A minibinder against a Schizosaccharomyces ELLA family acetyltransferase

The target was an ELLA family acetyltransferase from Schizosaccharomyces. Its binding site combined helices, strand segments and several loops, and the binder was a 68-residue protein with three helices and a C-terminal tail.

Target sequence: MLLVLKPFDQLTPKELFSIYYLRTAVFVVEQHCPYQDVDEVDLISDHLMLKNEEDKILAYARVISEPNGFRIGRLVVSPDARGYGYGRRICEEALAAGRGKYPEAKVVNIQAQAYLKAFYQSFGFMIQSDSYLEDDIPHYDMKLVL

Starting binder: NRMKEEIREELKELKKLAERTGKEDIIDYVDFLIEQDKKGADEETLLKRVRSFAYLVRFGLVTDVLPR

Co-folded model of the target and the binder:
Amino acid sequence: MLLVLKPFDQLTPKELFSIYYLRTAVFVVEQHCPYQDVDEVDLISDHLMLKNEEDKILAYARVISEPNGFRIGRLVVSPDARGYGYGRRICEEALAAGRGKYPEAKVVNIQAQAYLKAFYQSFGFMIQSDSYLEDDIPHYDMKLVL
Amino acid sequence: NRMKEEIREELKELKKLAERTGKEDIIDYVDFLIEQDKKGADEETLLKRVRSFAYLVRFGLVTDVLPR
């Protein structure tokens, strides 16, 4: 198992392909949600990949600098890797990666689907907004104070 | 119609699954889906989302799929 963190400009073409393949398979196709998953934030993000020995991405997140901390987004586990706790693992590793890169960060922000509220609360994230709909799915803004 | 009846049957089974988990977040989301059906949400999209979520709940995969 290998953990890889790369800024956008250090991703190989195959890594970029694999990231977008995974993200669109889950976020667009499986969730039946036609939205612009590939956006300009990717260009300024650090891309965190959990890889197996065959160089296949098992889980992914992006880490984005913000004025008072960082944001984690696009957290996803490969469908082939479900049931092994990689959702918790990739969230833990994204927090560690962001803290390592931004040691003066005071907060971590996420946008969370509402049915994952308790999952994120288990890391110490706290609700920062009322529930709202995005793509007809309920969400909360959540913040972790470091 | 047949799709509407299918959605209601699938939601009934999903509600039972959700209640067995005891997880408030999952139950609340299923209640949200039930309300979307009552409000006349797009039937094809709703059915697909109900089926996708039922799979995740049935196999205990909710936290291994969708932190966005």
């Amino acid at each position: 198992m290998l953990l890889v963190l790369k800024p956008f400009d250090q991703l190989t073409p195959k890594e970029l392909f694999s990231i977008y393949y995974l993200r669109t398979a889950v976020f667009v196709v499986e969730q039946h949600c036609p939205y612009q998953d590939v956006d300009e934030v990717d260009l300024i993000s650090d891309h965190l990949m959990l890889k197996n020995e065959e160089d296949k991405i098992l889980a992914y997140a992006r880490v984005i600098s913000e004025p008072n901390g960082f944001r984690i987004g696009r957290l996803v586990v490969s469908p082939d890797a479900r049931g092994y706790g990689y959702g918790r693992r990739i969230c833990e590793e994204a927090l560690a990666a962001g803290r390592g890169k931004y040691p003066e960060a005071k907060v971590v922000n996420i946008q969370a689907q509402a049915y994952l509220k308790a999952f994120y609360q288990s890391f110490g994230f706290m609700i920062q907004s009322d529930s709202y709909l995005e793509d007809d799915i309920p969400h909360y803004d959540m913040k972790l104070v470091l | 119609n047949r799709m509407k009846e299918e959605i209601r049957e699938e939601l009934k089974e999903l509600k039972k699954l959700a209640e067995r988990t005891g997880k408030e977040d999952i139950i609340d989301y299923v209640d949200f889906l039930i309300e979307q059906d009552k409000k006349g949400a797009d039937e094809e999209t709703l059915l697909k989302r109900v089926r996708s979520f039922a799979y995740l709940v049935r196999f205990g995969l909710v936290t291994d799929v969708l932190p966005r």

Binder helix 2 lay against target Y115, K117 and P138, helix 3 met target E30 to H32, and the tail ran past the target's glycine-rich stretch, R82 to G87. All structures and effects on binding here were computed, not measured. Mutations always refer to the binder, and each design was built on and compared with the best so far, called the working design.

1. P67→H against the target: predicted favorable. Proline had rested on target L116. Histidine made a backbone hydrogen bond with target L75, hydrogen-bonded to Y120 and packed against Q111 and A112. Proline has no backbone NH to donate, so replacing it probably let the tail pair with the target's main chain. Binder D25 lost a salt bridge and binder D64 some hydrogen bonds, but this became the working design.

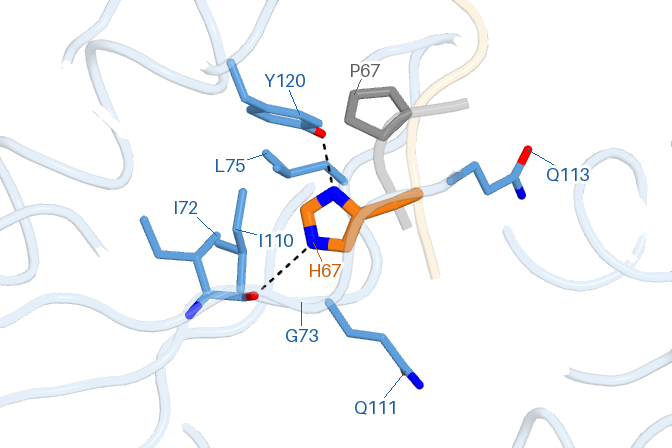
P67→H near target L75, Q111 and Y120, with the old side chain gray, the new one orange and target residues blue. These views use one predicted model apiece and draw its polar contacts as dashes; the text counts only contacts that most of the models share.

2. Flag on D25→N: a large predicted affinity loss. Aspartate had hydrogen-bonded to the backbone of target K117 and A118, while asparagine contacted only Y115. K117 and A118 begin a target helix, where exposed NH groups favor a negative charge, so a neutral amide was probably a poor cap despite its similar shape.

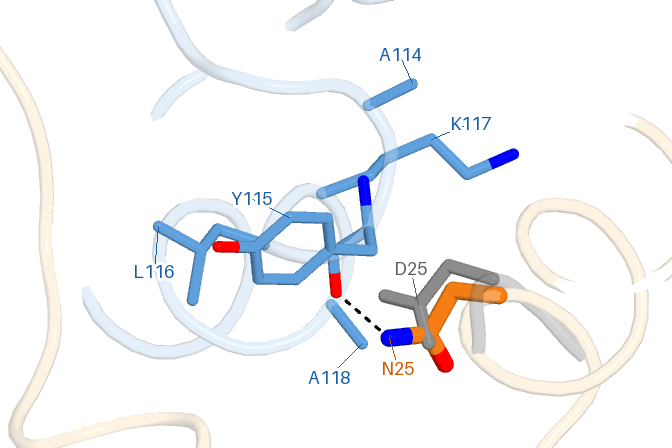
D25→N beside target Y115, K117 and A118.

3. What F53→N, V65→N and H67→Q did to predicted binding was reduce it sharply. The original residues had touched target Y115, R82 and the L75/Y120 region, respectively. The variant could not be placed reliably. Losing two hydrophobic side chains may have hurt, but no single mutation could be blamed.

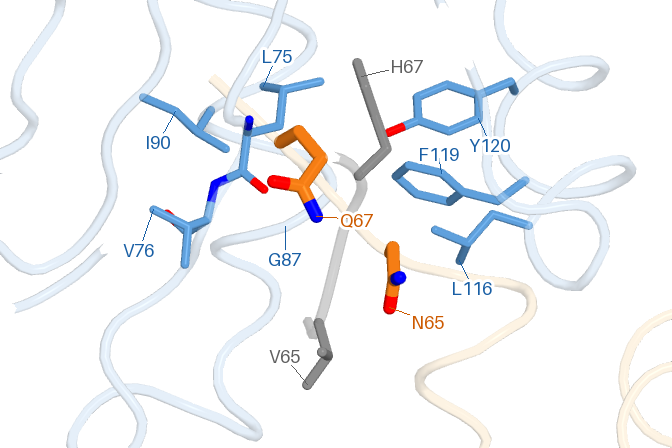
H67→Q and V65→N overlaid on the earlier pose, near target L75, L116 and Y120.

4. D64→N came out strongly unfavorable in the prediction. In the tail, aspartate had hydrogen-bonded to the backbone of target G83 and G87. Asparagine kept the packing on target V77 and R82 but traded those bonds for a main-chain bond with V77. Glycine-rich loops often cradle anions with their NH groups, which suggested that the charge mattered. New contacts from binder V65 and L66 did not compensate.

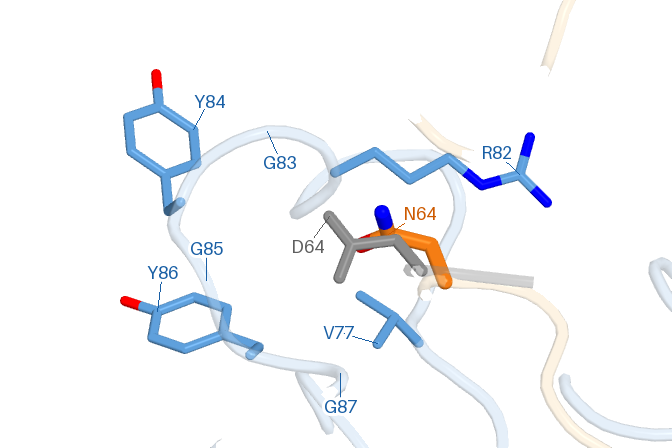
D64→N beside target V77 and R82 to G87.

5. Y29→F, T63→I and D64→M drew a flag for a steep drop in predicted affinity. Binder Y29 had lain against target Y115 and P138, and binder T63 against target F119. No dependable pose emerged. Removing the carboxylate at 64 was a plausible cause given design 4, although two hydroxyls disappeared with it.

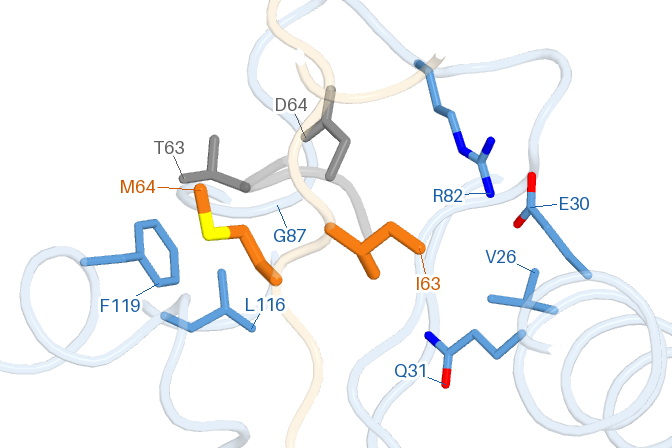
D64→M and T63→I overlaid on the earlier pose, near target R82, G87 and F119.

6. The effect of D25→N, V65→E and R68→Y was to cut modelled binding heavily. Binder R68 had formed a salt bridge with target D135 and contacted F27, Y35 and R74, while binder V65 had leaned on target R82. The new arrangement was uncertain. Since D25→N had been very costly alone, this said little about the other two mutations.

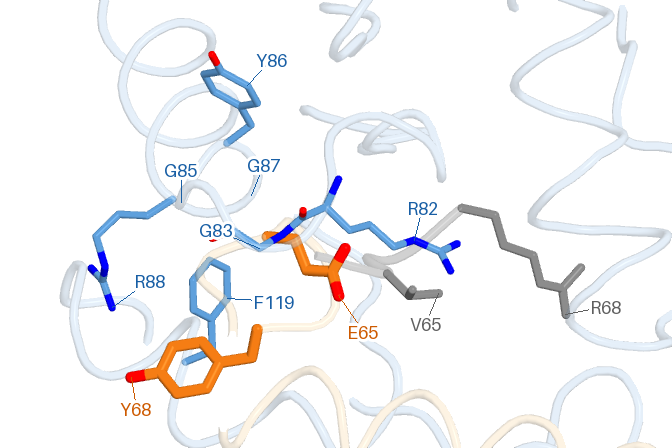
R68→Y and V65→E overlaid on the earlier pose, near target R82, R88 and F119.

7. D64→M, L66→M and H67→P together: predicted highly unfavorable. Methionine at 64 kept only target V77, and methionine at 66 kept target L75 while losing G87, L116 and F119. Proline at 67 merely grazed the site, without the backbone bond to target L75. The tail appeared to have loosened at several anchors at once.

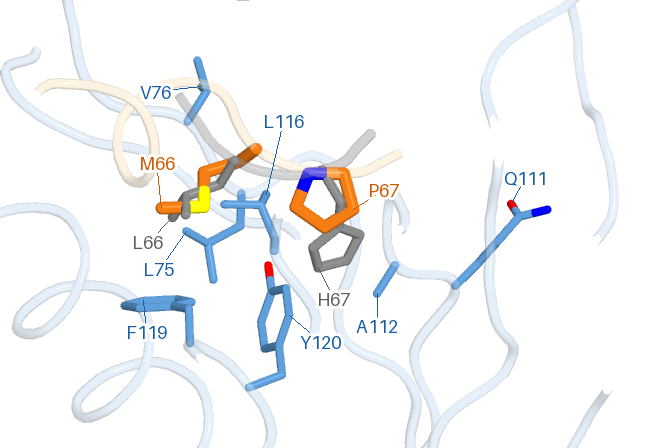
L66→M and H67→P among target L75, L116, F119 and Y120.

8. Flag on F32→V, R49→Y and L61→M: a major loss of computed affinity. Binder F32 had covered target L133, D136 and P138, binder R49 had hydrogen-bonded to the backbone of target Q31, H32 and D135, and binder L61 had touched target R82. Valine offers less surface and tyrosine fewer hydrogen-bond donors, but without a trustworthy pose these explanations remained guesses.

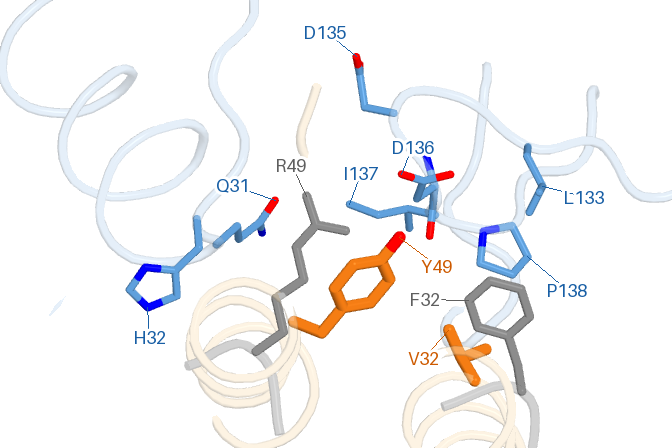
R49→Y and F32→V overlaid on the earlier pose, near target Q31, H32, D135 and P138.

9. What R2→K, Y29→L and L33→F did was lower predicted binding substantially. Positions 2 and 33 had no stable target contact before or after, and leucine at 29 still met target Y115 and P138. Elsewhere, binder D25 lost its bond to target K117, and binder F32 and R49 lost some packing. Helix 2 may have shifted, though the responsible mutation was not isolated.

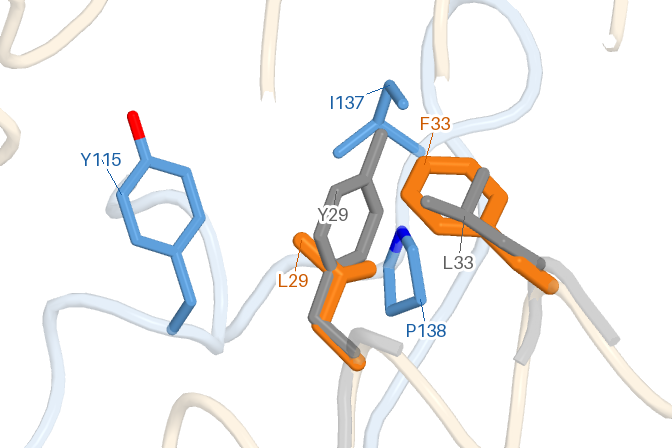
Y29→L and L33→F with target Y115, I137 and P138.

10. For Y29→V, V62→F and D64→M, the prediction was very unfavorable. Binder Y29 and V62 had both contacted target Y115, and the variant had no well-defined placement. It changed side-chain sizes around that ring while again removing the charge at 64, and either change could have contributed.

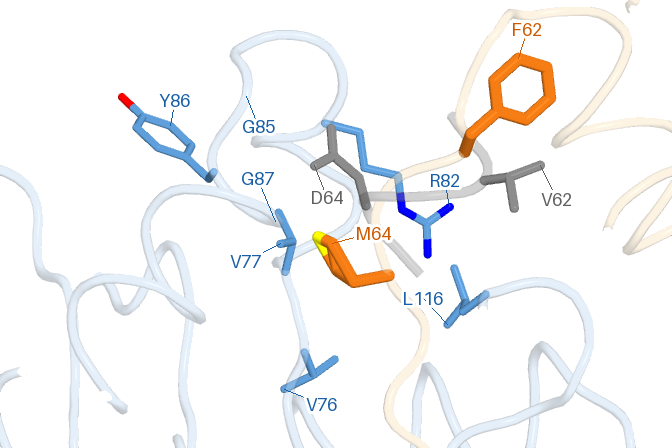
D64→M and V62→F overlaid on the earlier pose, near target V77, R82 and L116.

11. M3→L, T21→S and T63→L were flagged for a large predicted affinity loss. The two helix 1 positions made no lasting target contact in either form, and leucine at 63 sat on target F119 as threonine had. The contacts did not explain this result.

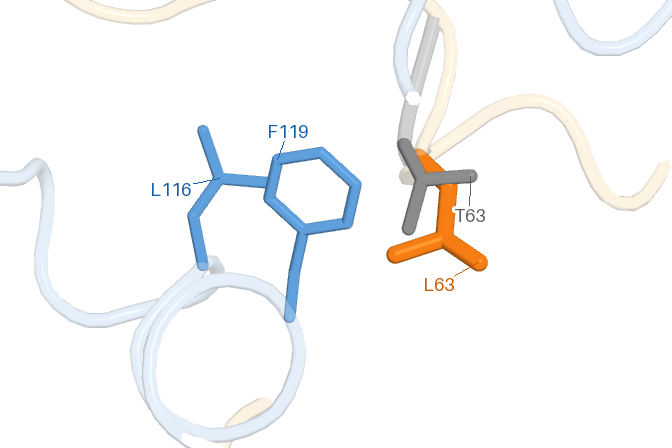
T63→L beside target L116 and F119.

12. Relative to the working design, L56→V greatly reduced expected binding. This helix 3 leucine had only brushed target R82, yet the valine variant could not be positioned with confidence. Beta-branched valine is a poorer helix former, so the cause may have lain in the binder's own fold.

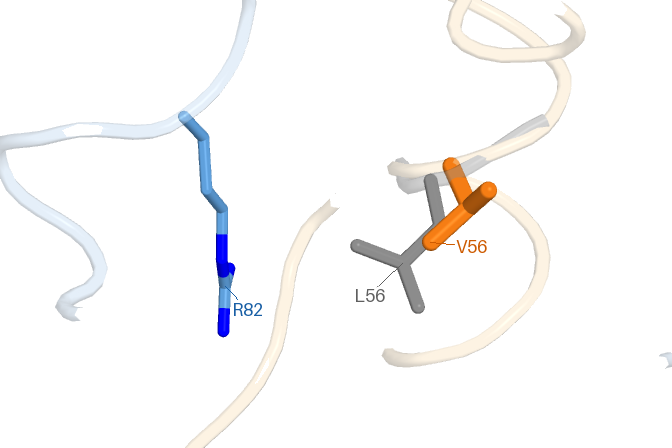
L56→V overlaid on the earlier pose, near target R82.

13. D25→R against the target: predicted strongly unfavorable. No reliable pose was found. A long, positive side chain would be ill suited to replace aspartate at the backbone NH groups of target K117 and A118, especially beside a lysine. That fitted the helix-capping interpretation of design 2.

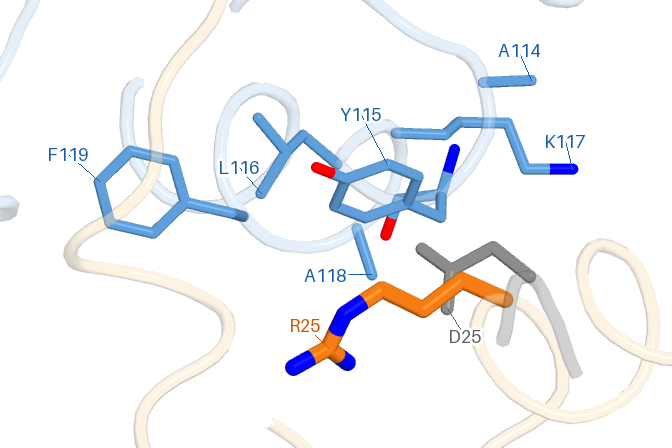
D25→R with target Y115, K117 and A118.

14. Flag on I26→F, V65→L and H67→M: a predicted affinity loss. Methionine at 67 kept the backbone bond with target L75 and packed against I72, I110 and Y120, but lost the hydrogen bond to Y120. Leucine at 65 only skimmed target R82, and position 26 stayed marginal. The surviving backbone bond might explain why this loss was milder than the preceding ones.

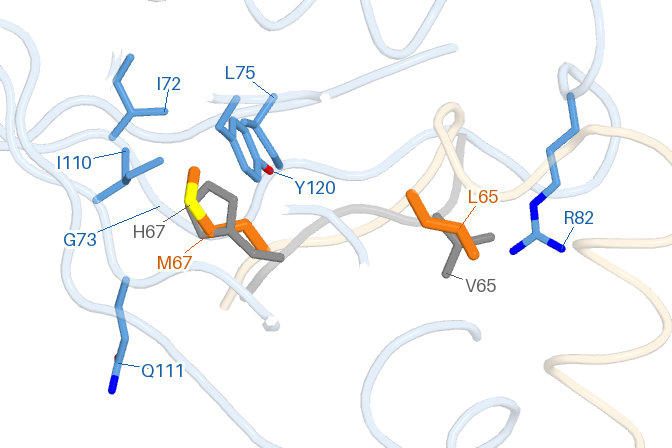
H67→M and V65→L among target I72, L75, R82 and Y120.

15. What Y29→V did to modelled binding was reduce it severely. Tyrosine had packed against target Y115 and P138, and with valine the complex had no convincing arrangement. Valine was probably too short to span those rings, and may also have suited helix 2 less well. This mutation alone could have accounted for design 10.

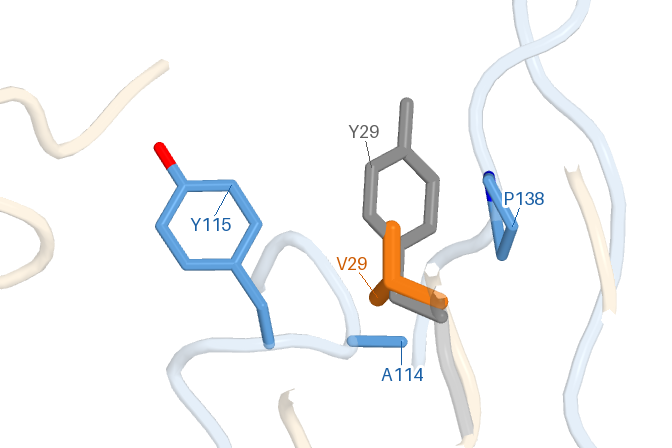
Y29→V with target A114, Y115 and P138.

16. D25→E, F32→A and S52→Y as a set: computed to be very unfavorable. Glutamate kept the charge but lost the bonds to target K117 and A118, suggesting that length mattered too. Alanine at 32 reached only target P138. Tyrosine at 52 packed against target E30 and Q31 and hydrogen-bonded to E30, while binder R49 lost much of its network. The individual costs could not be separated.

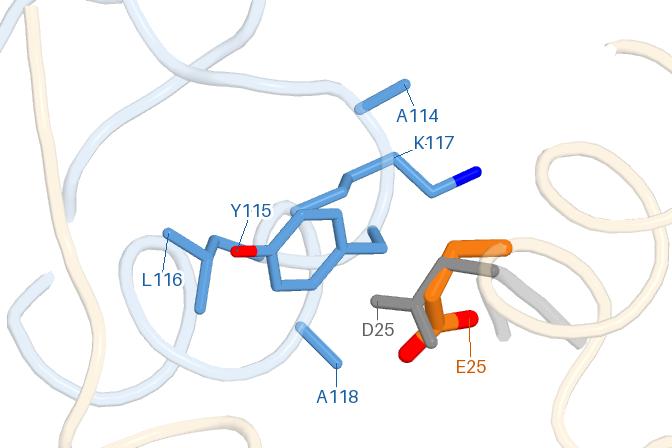
D25→E beside target Y115, K117 and A118.

17. The flag on F32→L, K48→S and V62→D was a sharp fall in predicted affinity. The original side chains had met the target's L133/D136/P138 patch, H32 and Y115, respectively. The variant's placement was unresolved. Smaller side chains and a charge in place of a hydrophobic contact were both plausible causes.

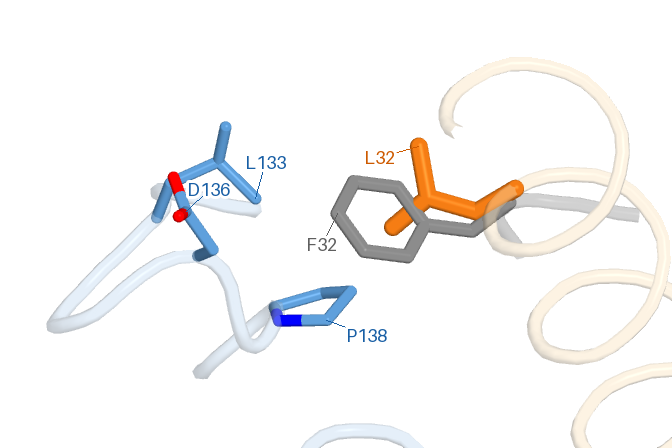
F32→L with target L133, D136 and P138.

18. What R20→K, Q36→R and S52→F did to predicted binding was improve it. Glutamine at 36 had hardly reached target D136, whereas arginine packed against it and formed a salt bridge. Phenylalanine at 52 traded serine's hydrogen bond to the target E30 backbone for packing on E30 and Q31. Position 20 stayed off the interface. The added contact at 36 and 52 probably helped, though neither was tested alone. All three mutations entered the working design.

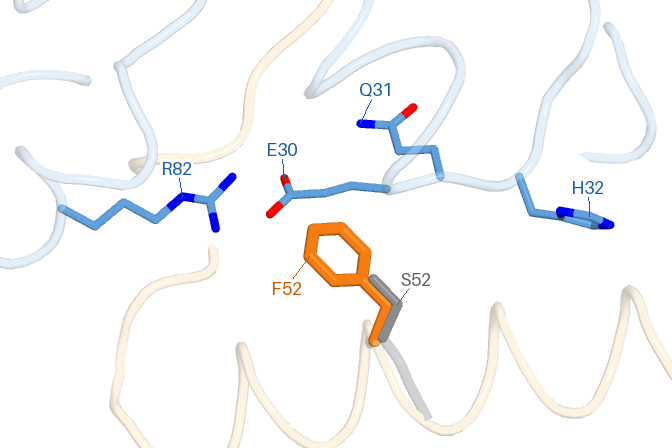
S52→F beside target E30, Q31 and H32.

19. R36→H against the target: essentially no predicted effect. Histidine still packed against target D136 but made no salt bridge, so that bridge was apparently not essential to the previous gain. The working design kept arginine.

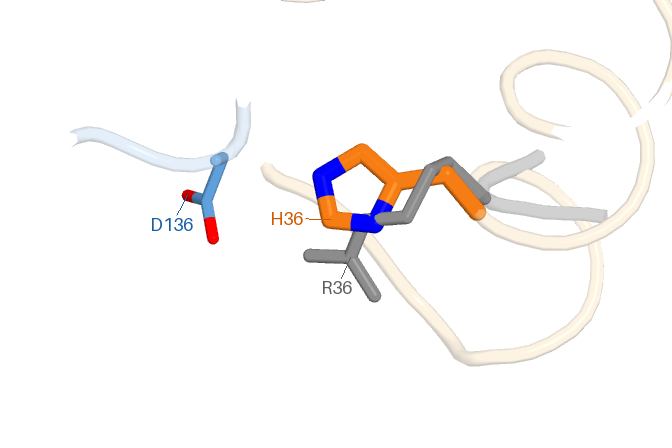
R36→H beside target D136.

The best overall was design 18, carrying R20→K, Q36→R, S52→F and P67→H. It was predicted to bind far better than the start, with a confidently modelled interface.

Final binder: NRMKEEIREELKELKKLAEKTGKEDIIDYVDFLIERDKKGADEETLLKRVRFFAYLVRFGLVTDVLHR

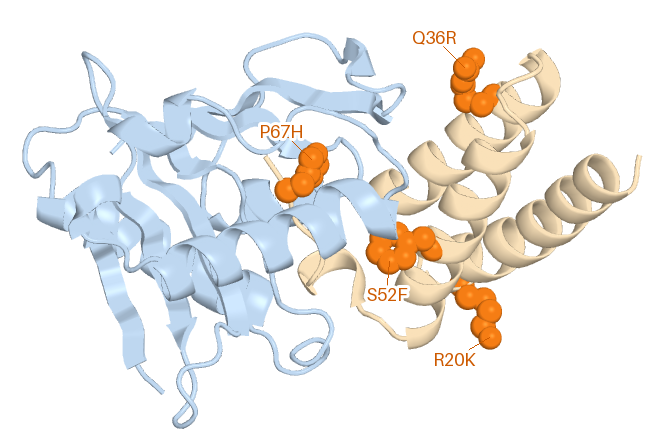
The final complex, with the target pale blue, the binder pale orange and side chains that differ from the start as orange spheres.

The predictions favored a binder that satisfied the target's exposed backbone. That meant aspartate at binder position 25 for the start of the target's K117/A118 helix, and aspartate at 64 for its glycine-rich loop. At 67 they favored histidine, with a backbone free to pair with target L75. Its side-chain partners were less settled, shifting to target Q113 and H139 in the final model.

Around those anchors, the favored binder set Y29 on target Y115 and P138. With evidence only from combined mutations, it also kept F32 on the target's L133/P138 patch, R49 bonded to target backbone, L66 on target L75 and F119, and F52 on target E30 and Q31. Arginine and histidine served about equally at binder position 36. The clearest things to avoid, by these predictions, were neutralizing either aspartate, reversing the charge at 25, putting proline at 67, and shrinking binder Y29 or L56 to valine.